Student: The target is a nuclear transport factor 2 family protein from Alphaproteobacteria: MTNDAKTREIRETIDSLITAGTTADLNGLNAIYHDDMKTHMIDTDGNLAQADKPAFIAMLKELIEGSAGIDNTWAEYNAIEAEGEKGHVLITRKVTLGGEARILVLSIDLVFEDARWQVVREVIFSRPNSELTVH

The starting design is a 71-residue minibinder: SEFRRQLERFMSYLESRPSFTIEEAASLVRRLVRLIRDYREELGGDIDEDDAEFISSNFWSAILILFRRLQ

Here is the predicted structure of the unmutated complex.
Amino acid sequence: MTNDAKTREIRETIDSLITAGTTADLNGLNAIYHDDMKTHMIDTDGNLAQADKPAFIAMLKELIEGSAGIDNTWAEYNAIEAEGEKGHVLITRKVTLGGEARILVLSIDLVFEDARWQVVREVIFSRPNSELTVH
Amino acid sequence: SEFRRQLERFMSYLESRPSFTIEEAASLVRRLVRLIRDYREELGGDIDEDDAEFISSNFWSAILILFRRLQ
């Protein structure tokens, strides 16, 4: 498989993850997140919070259900790279989670395992989306 | 305001706890989302900039506390 084909597959995988997250498709989330995945969330002071897959999915479920009917699919792929069986995505997303409009910048690591791309790490920086906070 | 006091009490509760189970954290996320949604509905969606910044800051802080203190 060429690197162009790998980056296309990685993009398709992240697009599917975004759709699963937007539609509260827990089976889709479970299929794409590797069982050993770790999420790292960093605040503006540099404080780190970490979660494993069960914790992240449980809390994400509540955030998504709190935003039912909101189109969270806006995304700009800043970088997609593949080397061997490893992938990396840098992506910017505009979402409403739990009723709060956020801009997320995510660094996502993937591995090709079990004949598919799976997410093994997300680093998430979140900030307010000022375009949607005041009318 | 009553909303600010309610959110501050919620945050104080989170900060007072050394740890949470996954079930507790999920329930607290749900409560936080409801608290904010109910306030936005009371105002018909017209939240001033100071309240919007207060909510946004506390929302993300709450999420980080809950993740950091999971058992």
């Amino acid at each position: 498989m060429t690197n162009d084909a790998k980056t296309r597959e990685i993009r398709e995988t992240i697009d599917s993850l975004i759709t699963a997250g937007t539609t509260a498709d827990l089976n889709g989330l479970n299929a794409i997140y590797h069982d050993d995945m770790k999420t790292h969330m960093i605040d503006t002071d540099g404080n780190l919070a970490q979660a494993d897959k069960p914790a992240f999915i449980a809390m994400l479920k509540e955030l998504i259900e709190g935003s039912a009917g909101i189109d969270n699919t806006w995304a700009e792929y800043n970088a997609i790279e593949a080397e061997g069986e490893k992938g990396h995505v840098l992506i910017t997303r505009k979402v409403t989670l739990g009723g709060e409009a956020r801009i997320l910048v995510l660094s996502i690591d993937l591995v090709f395992e079990d004949a598919r791309w799976q997410v093994v790490r997300e680093v998430i920086f979140s900030r307010p989306n000022s375009e949607l906070t005041v009318h | 305001s009553e909303f600010r006091r309610q959110l501050e009490r919620f945050m104080s509760y989170l900060e007072s706890r050394p740890s949470f189970t996954i079930e507790e954290a999920a329930s607290l996320v749900r409560r936080l989302v409801r608290l904010i949604r109910d306030y936005r509905e009371e105002l018909g969606g017209d939240i001033d900039e100071d309240d919007a910044e207060f909510i946004s800051s506390n929302f993300w802080s709450a999420i980080l506390i809950l993740f950091r203190r999971l058992q």

How does it sit?

Tutor: None of these designs has been made or assayed, so all structures and outcomes are computed predictions. The binder rests on its second and third helices. From helix 2, Ile22 meets target Pro54 and Ala55, Val29 meets target Met59, Glu62 and Leu63, and Arg30 and Arg40 form salt bridges with target Glu62 and Glu100, respectively. From helix 3, Trp60, Leu64 and Phe67 gather around Met41 on a target strand.

Student: What does Ile22Tyr do to the binder?

Tutor: That candidate is expected to be a far weaker binder. No reliable pose emerges to explain why, though the ring may be too bulky where isoleucine fits against target Pro54 and Ala55.

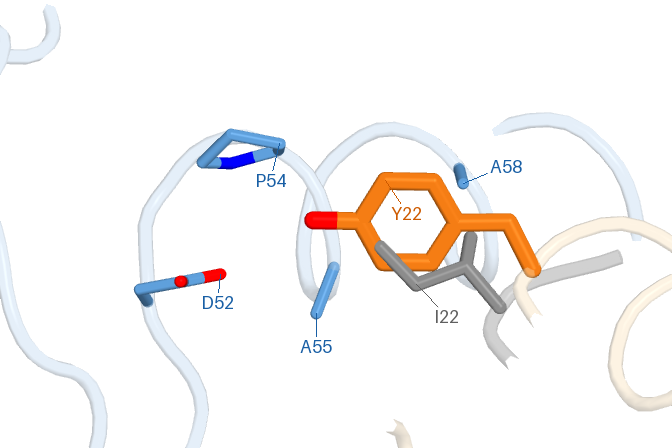
Ile22Tyr near target Pro54 and Ala55, with the old side chain gray, the new one orange and target residues blue. Dashes in these pictures mark polar contacts in a single prediction; some don't hold up in repeat predictions, and the text doesn't count them.

Student: And Ala52Gln with Phe67Met, in helix 3?

Tutor: Predicted binding is about the same. Gln52 adds a hydrogen bond to target Glu100, while binder Ser56 loses its bond to target Arg102. Met67 keeps the ring's contacts with target Met41, Ala51 and Met59, but not Phe56. Gains and losses may cancel, and the starting design stays.

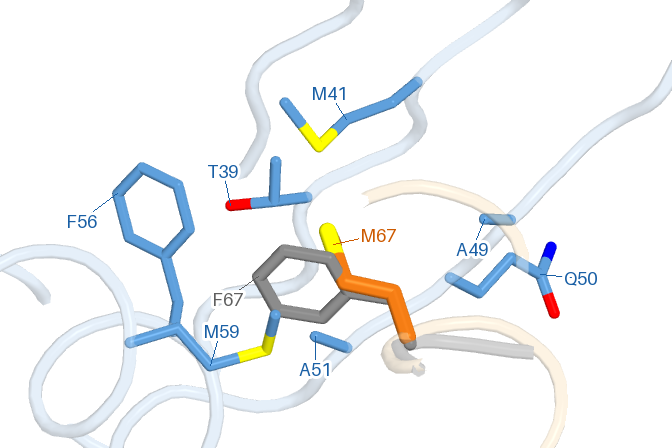
Phe67Met among target Met41, Ala51, Phe56 and Met59.

Student: What about Leu64Met?

Tutor: This is expected to be a stronger binder, and becomes the best design so far. Like leucine, methionine touches target Met41 and Asp43, but it also reaches Ala49, suggesting that a longer, flexible chain suits these strands. Binder Val33 also gains contact with target Gly66.

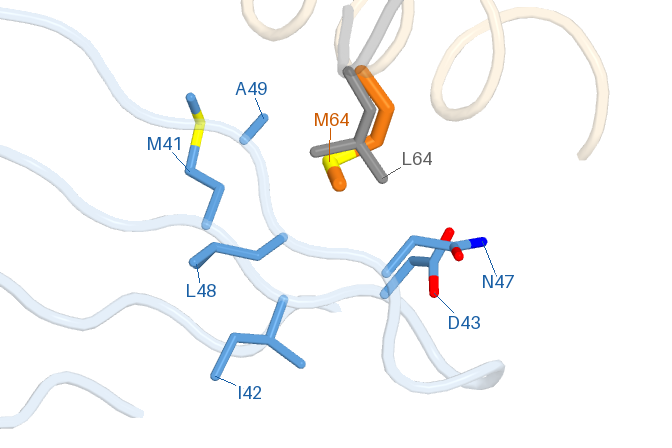
Leu64Met beside target Met41, Asp43 and Ala49.

Student: Next, Val29Leu with Val33Ile, in helix 2?

Tutor: A stronger binder is expected, so both join Met64. Leu29 keeps valine's partners, target Met59, Glu62 and Leu63. Position 33 retains target Gly98 and trades Gly66 for Glu62 and Leu63. Slightly larger hydrophobic groups may fill the space along this target helix better, though neither change can be credited alone.

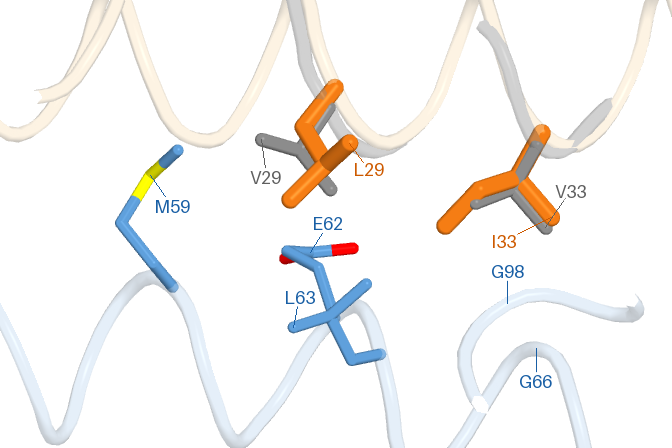
Val29Leu and Val33Ile with target Met59, Glu62, Leu63 and Gly98.

Student: How does Ala52Gln fare by itself?

Tutor: It is expected to bind about as well as the best design so far, and is left out. Alanine has no steady contact, whereas glutamine hydrogen-bonds to target Glu100 and touches Thr133. Such a bond may merely replace one to water.

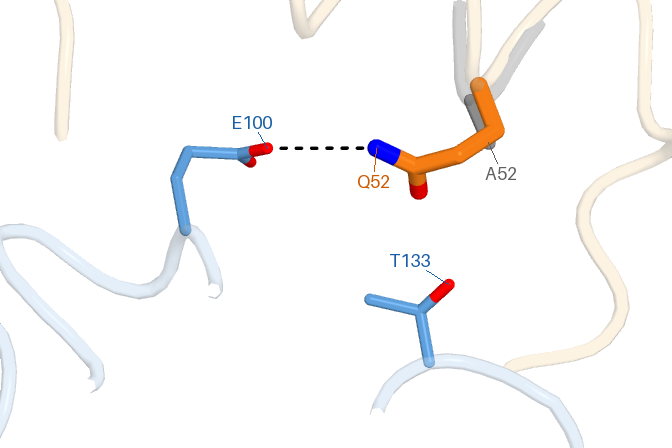
Ala52Gln near target Glu100 and Thr133.

Student: Ile33Tyr together with Leu70Tyr?

Tutor: Expect a much weaker binder, in a different pose. Position 33 leaves target Glu62, Leu63 and Gly98 for Thr44 and Phe125. Position 70, in the binder's closing loop, goes from grazing target Ala55 to grazing a patch around His88. The original site may lack room for one or both rings.

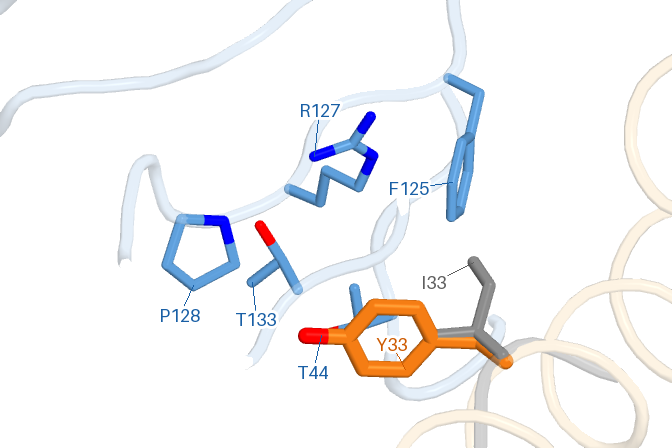
Ile33Tyr near target Thr44 and Phe125, with the old binder laid onto the new pose.

Student: What happens with Ala26Asn and Phe67Val?

Tutor: The pair is expected to give a far weaker binder, also differently placed. Ala26 in helix 2 lightly touches the target helix, whereas Asn26 hydrogen-bonds to the backbone of target Leu48. Val67 meets target His40 instead of Met41, Ala51, Phe56 and Met59. Losing the ring may remove an anchor, but asparagine could contribute too.

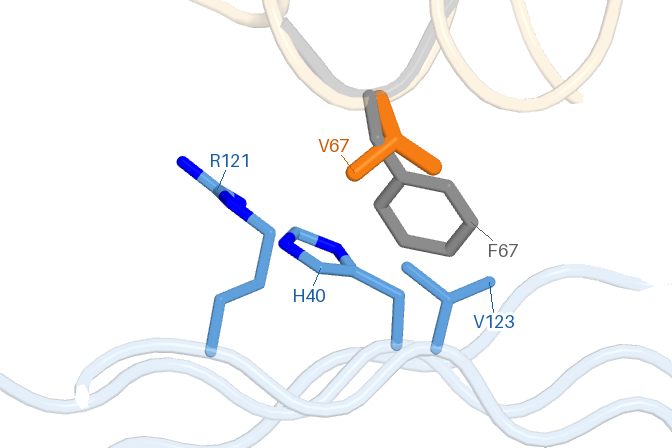
Phe67Val near target His40, with the old binder laid onto the new pose.

Student: And Ile47His with Ala52His?

Tutor: No real difference in binding is predicted, so neither is kept. Binder loop position 47 has no steady contact either way. His52 picks up target Thr133, and binder Arg40 bonds to the backbone of target Gly99, to no evident benefit.

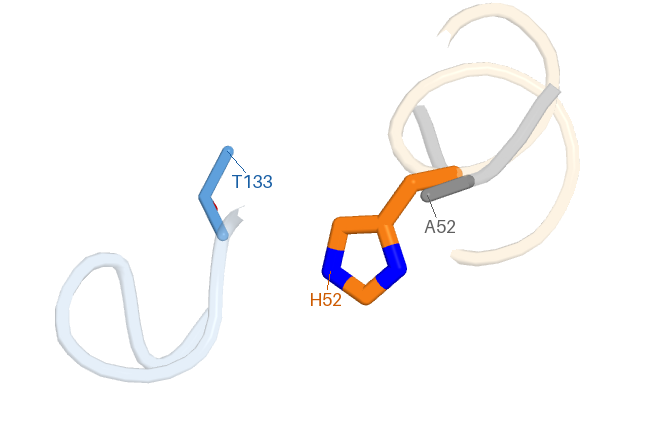
Ala52His beside target Thr133.

Student: What about Ile22Val with Ser56Tyr?

Tutor: This candidate is expected to be a weaker binder. The shorter Val22 holds target Ala55 but loses Pro54. Tyr56 rests against target Pro128, giving up serine's hydrogen bond to Arg102. Either loss could matter.

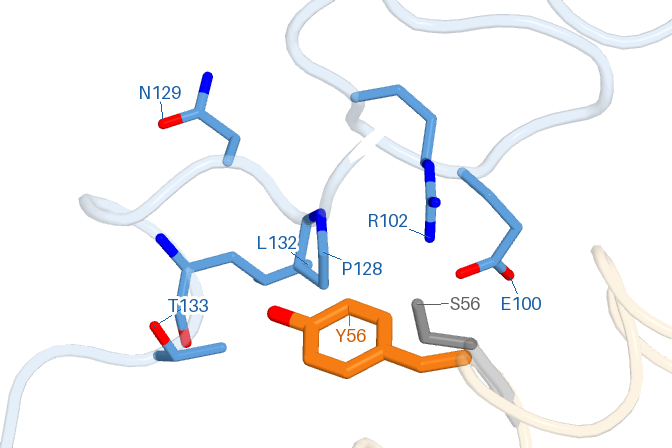
Ser56Tyr near target Arg102 and Pro128.

Student: Ile33Arg with Leu66Tyr?

Tutor: Far weaker binding is expected. Arg33 forms a salt bridge with target Glu62 but loses Leu63, while position 66 in helix 3 stays on target Met59. Binder Ile22 and Ala25 also come off the target helix, so the new charge pair apparently cannot repay the disturbed packing.

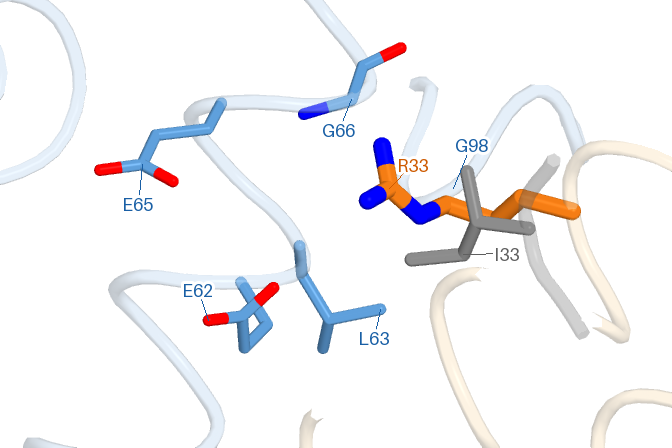
Ile33Arg with target Glu62, Leu63 and Gly98.

Student: What does Met11Ile do?

Tutor: It is expected to be neither a stronger nor a weaker binder. Neither side chain at this helix 1 position steadily touches the target, and Met11 stays.

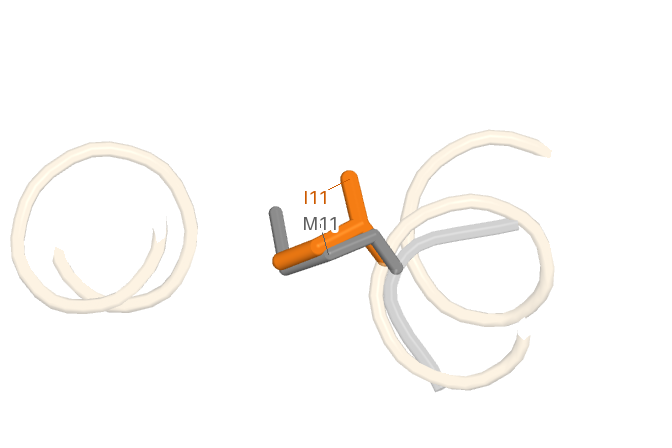
Met11Ile, with no target residue close enough to draw.

Student: And Ile47Met with Ile63Phe?

Tutor: The expectation is a weaker binder. Position 47 still has no steady partner. In helix 3, Ile63 only brushes target Met41 and Leu63, whereas phenylalanine presses against both and Met59. These added contacts don't explain the decline.

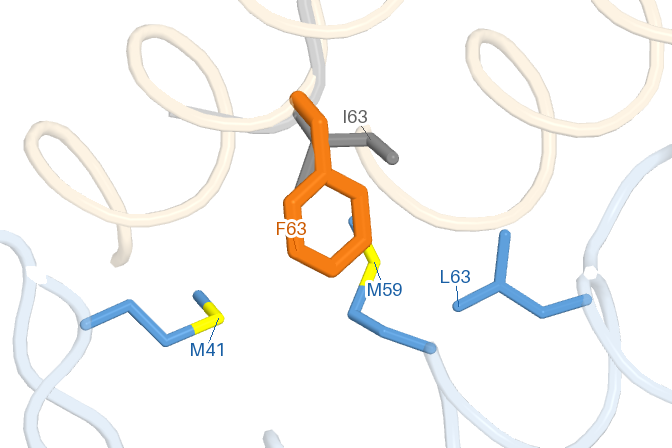
Ile63Phe among target Met41, Met59 and Leu63.

Student: How about Leu29Met with Ile33Leu?

Tutor: Conservative as they look, they are expected to make a much weaker binder. Position 29 loses target Leu63, and position 33 keeps only that residue, losing Glu62 and Gly98. Shape seems to matter here as well as hydrophobicity.

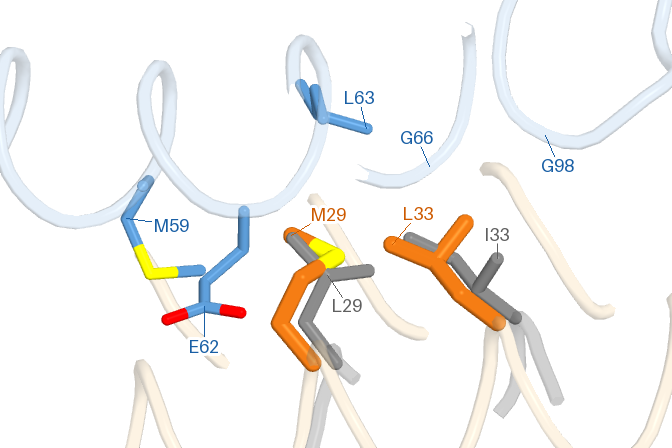
Leu29Met and Ile33Leu with target Met59, Glu62, Leu63 and Gly98.

Student: Ser56Asp with Ser57Arg, in helix 3?

Tutor: Predicted binding hardly moves, and the pair is set aside. Asp56 turns serine's hydrogen bond with target Arg102 into a salt bridge and touches Pro128, but lies near the negative Glu100, which may offset the gain. Position 57 makes no steady contact before or after.

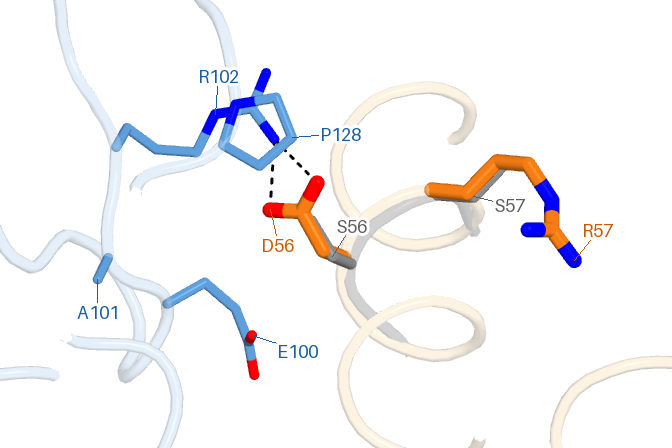
Ser56Asp and Ser57Arg near target Glu100, Arg102 and Pro128.

Student: What about Ile33Lys alone?

Tutor: It is expected to be a far weaker binder. Lysine keeps target Gly98 and hydrogen-bonds to the backbone of Glu62 and Glu65, but loses Leu63, as arginine does. Polar bonds seem a poor substitute for isoleucine's fit.

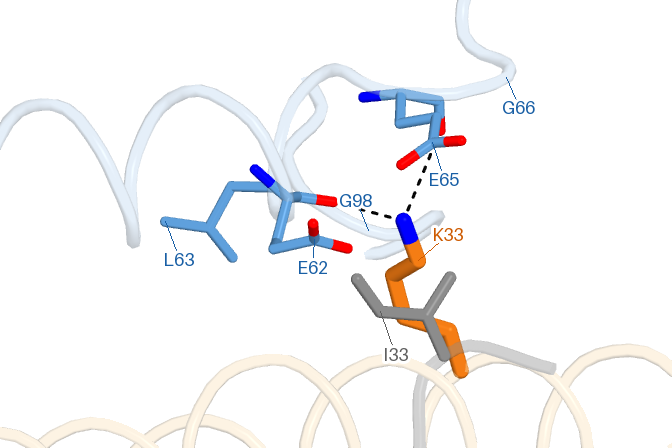
Ile33Lys beside target Glu62, Leu63, Glu65 and Gly98.

Student: And Leu29Arg?

Tutor: Again a much weaker binder is expected. Arginine retains target Met59 and Glu62 but loses Leu63, and binder Ile22 and Ala25 lose their hold on the target helix. A long, charged chain probably fits this largely nonpolar spot badly.

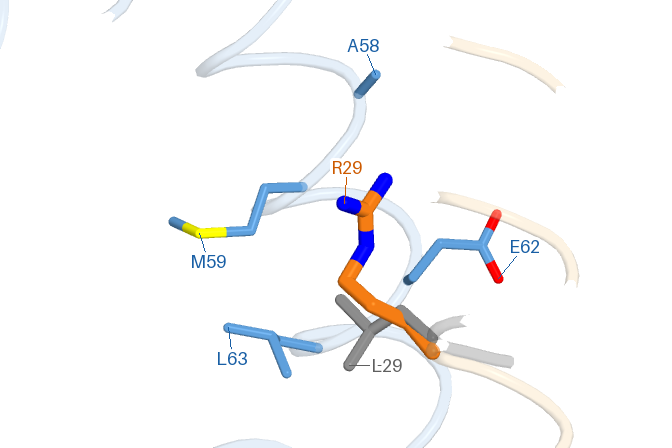
Leu29Arg beside target Met59, Glu62 and Leu63.

Student: What happens with Ser56Asp and Leu70Ile?

Tutor: This candidate is expected to be a stronger binder, and both changes are carried forward. Asp56 replaces serine's hydrogen bond to target Arg102 with a salt bridge and bonds to the backbone of Glu100. Where leucine only grazes target Ala55, Ile70 sits against Ala55 and Met59. Nearby contacts rearrange: binder Arg40 and Phe59 gain target Gly99, while binder Ile33 loses target Gly98. Since Asp56 brings no gain alongside Arg57, Ile70 may matter, but neither change is isolated.

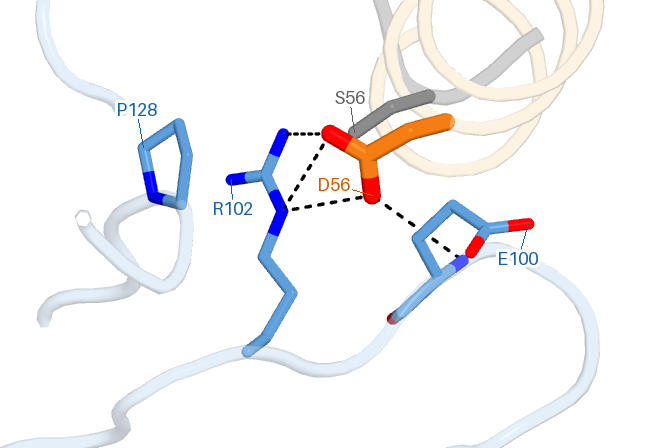
Ser56Asp with target Glu100, Arg102 and Pro128.

Student: And Arg40Gly with Phe67Val?

Tutor: Compared with the best design so far, a far weaker binder is expected. Gly40 loses arginine's links to target Gly99 and Glu100. The pose shifts, and position 67 leaves the patch around target Met41 for Leu90, Val105, Ser107 and Phe125. Both Val67 candidates move, though each carries another change.

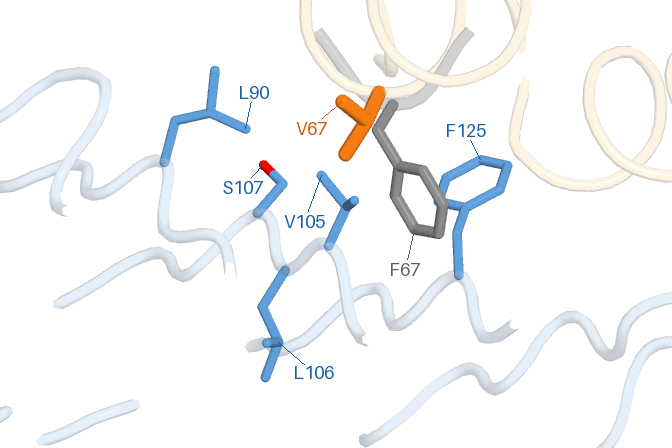
Phe67Val near target Leu90, Val105 and Phe125, with the old binder laid onto the new pose.

Student: Which design is best overall?

Tutor: The one carrying Val29Leu, Val33Ile, Ser56Asp, Leu64Met and Leu70Ile: SEFRRQLERFMSYLESRPSFTIEEAASLLRRLIRLIRDYREELGGDIDEDDAEFIDSNFWSAIMILFRRIQ

It is expected to be a far stronger binder than the start, and its interface is modelled with confidence.

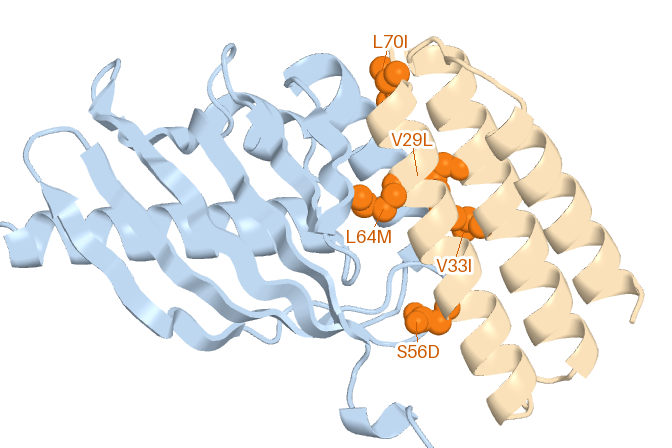
The final complex, with the target pale blue, the binder pale orange and the changed side chains as orange spheres.

Student: So what does this target want from a binder?

Tutor: The predictions favor closely fitted hydrophobic side chains along the target helix: Ile22 at Pro54 and Ala55, Leu29 and Ile33 around Leu63, and Ile70 at Ala55 and Met59. Around target Met41, they favor the binder's large Trp60 and Phe67 and flexible Met64, with methionine apparently tolerated at 67. At the polar edge, they favor complementary charges, with binder Arg40 facing target Glu100 and binder Asp56 facing target Arg102.

They argue against tyrosine at binder position 22 and positive charge at 29 or 33. Paired changes also suggest avoiding valine at 67, rings at 33 or 63, and reshaping the Leu29 and Ile33 pair. Extra contacts alone, such as those from position 52, do not ensure stronger predicted binding.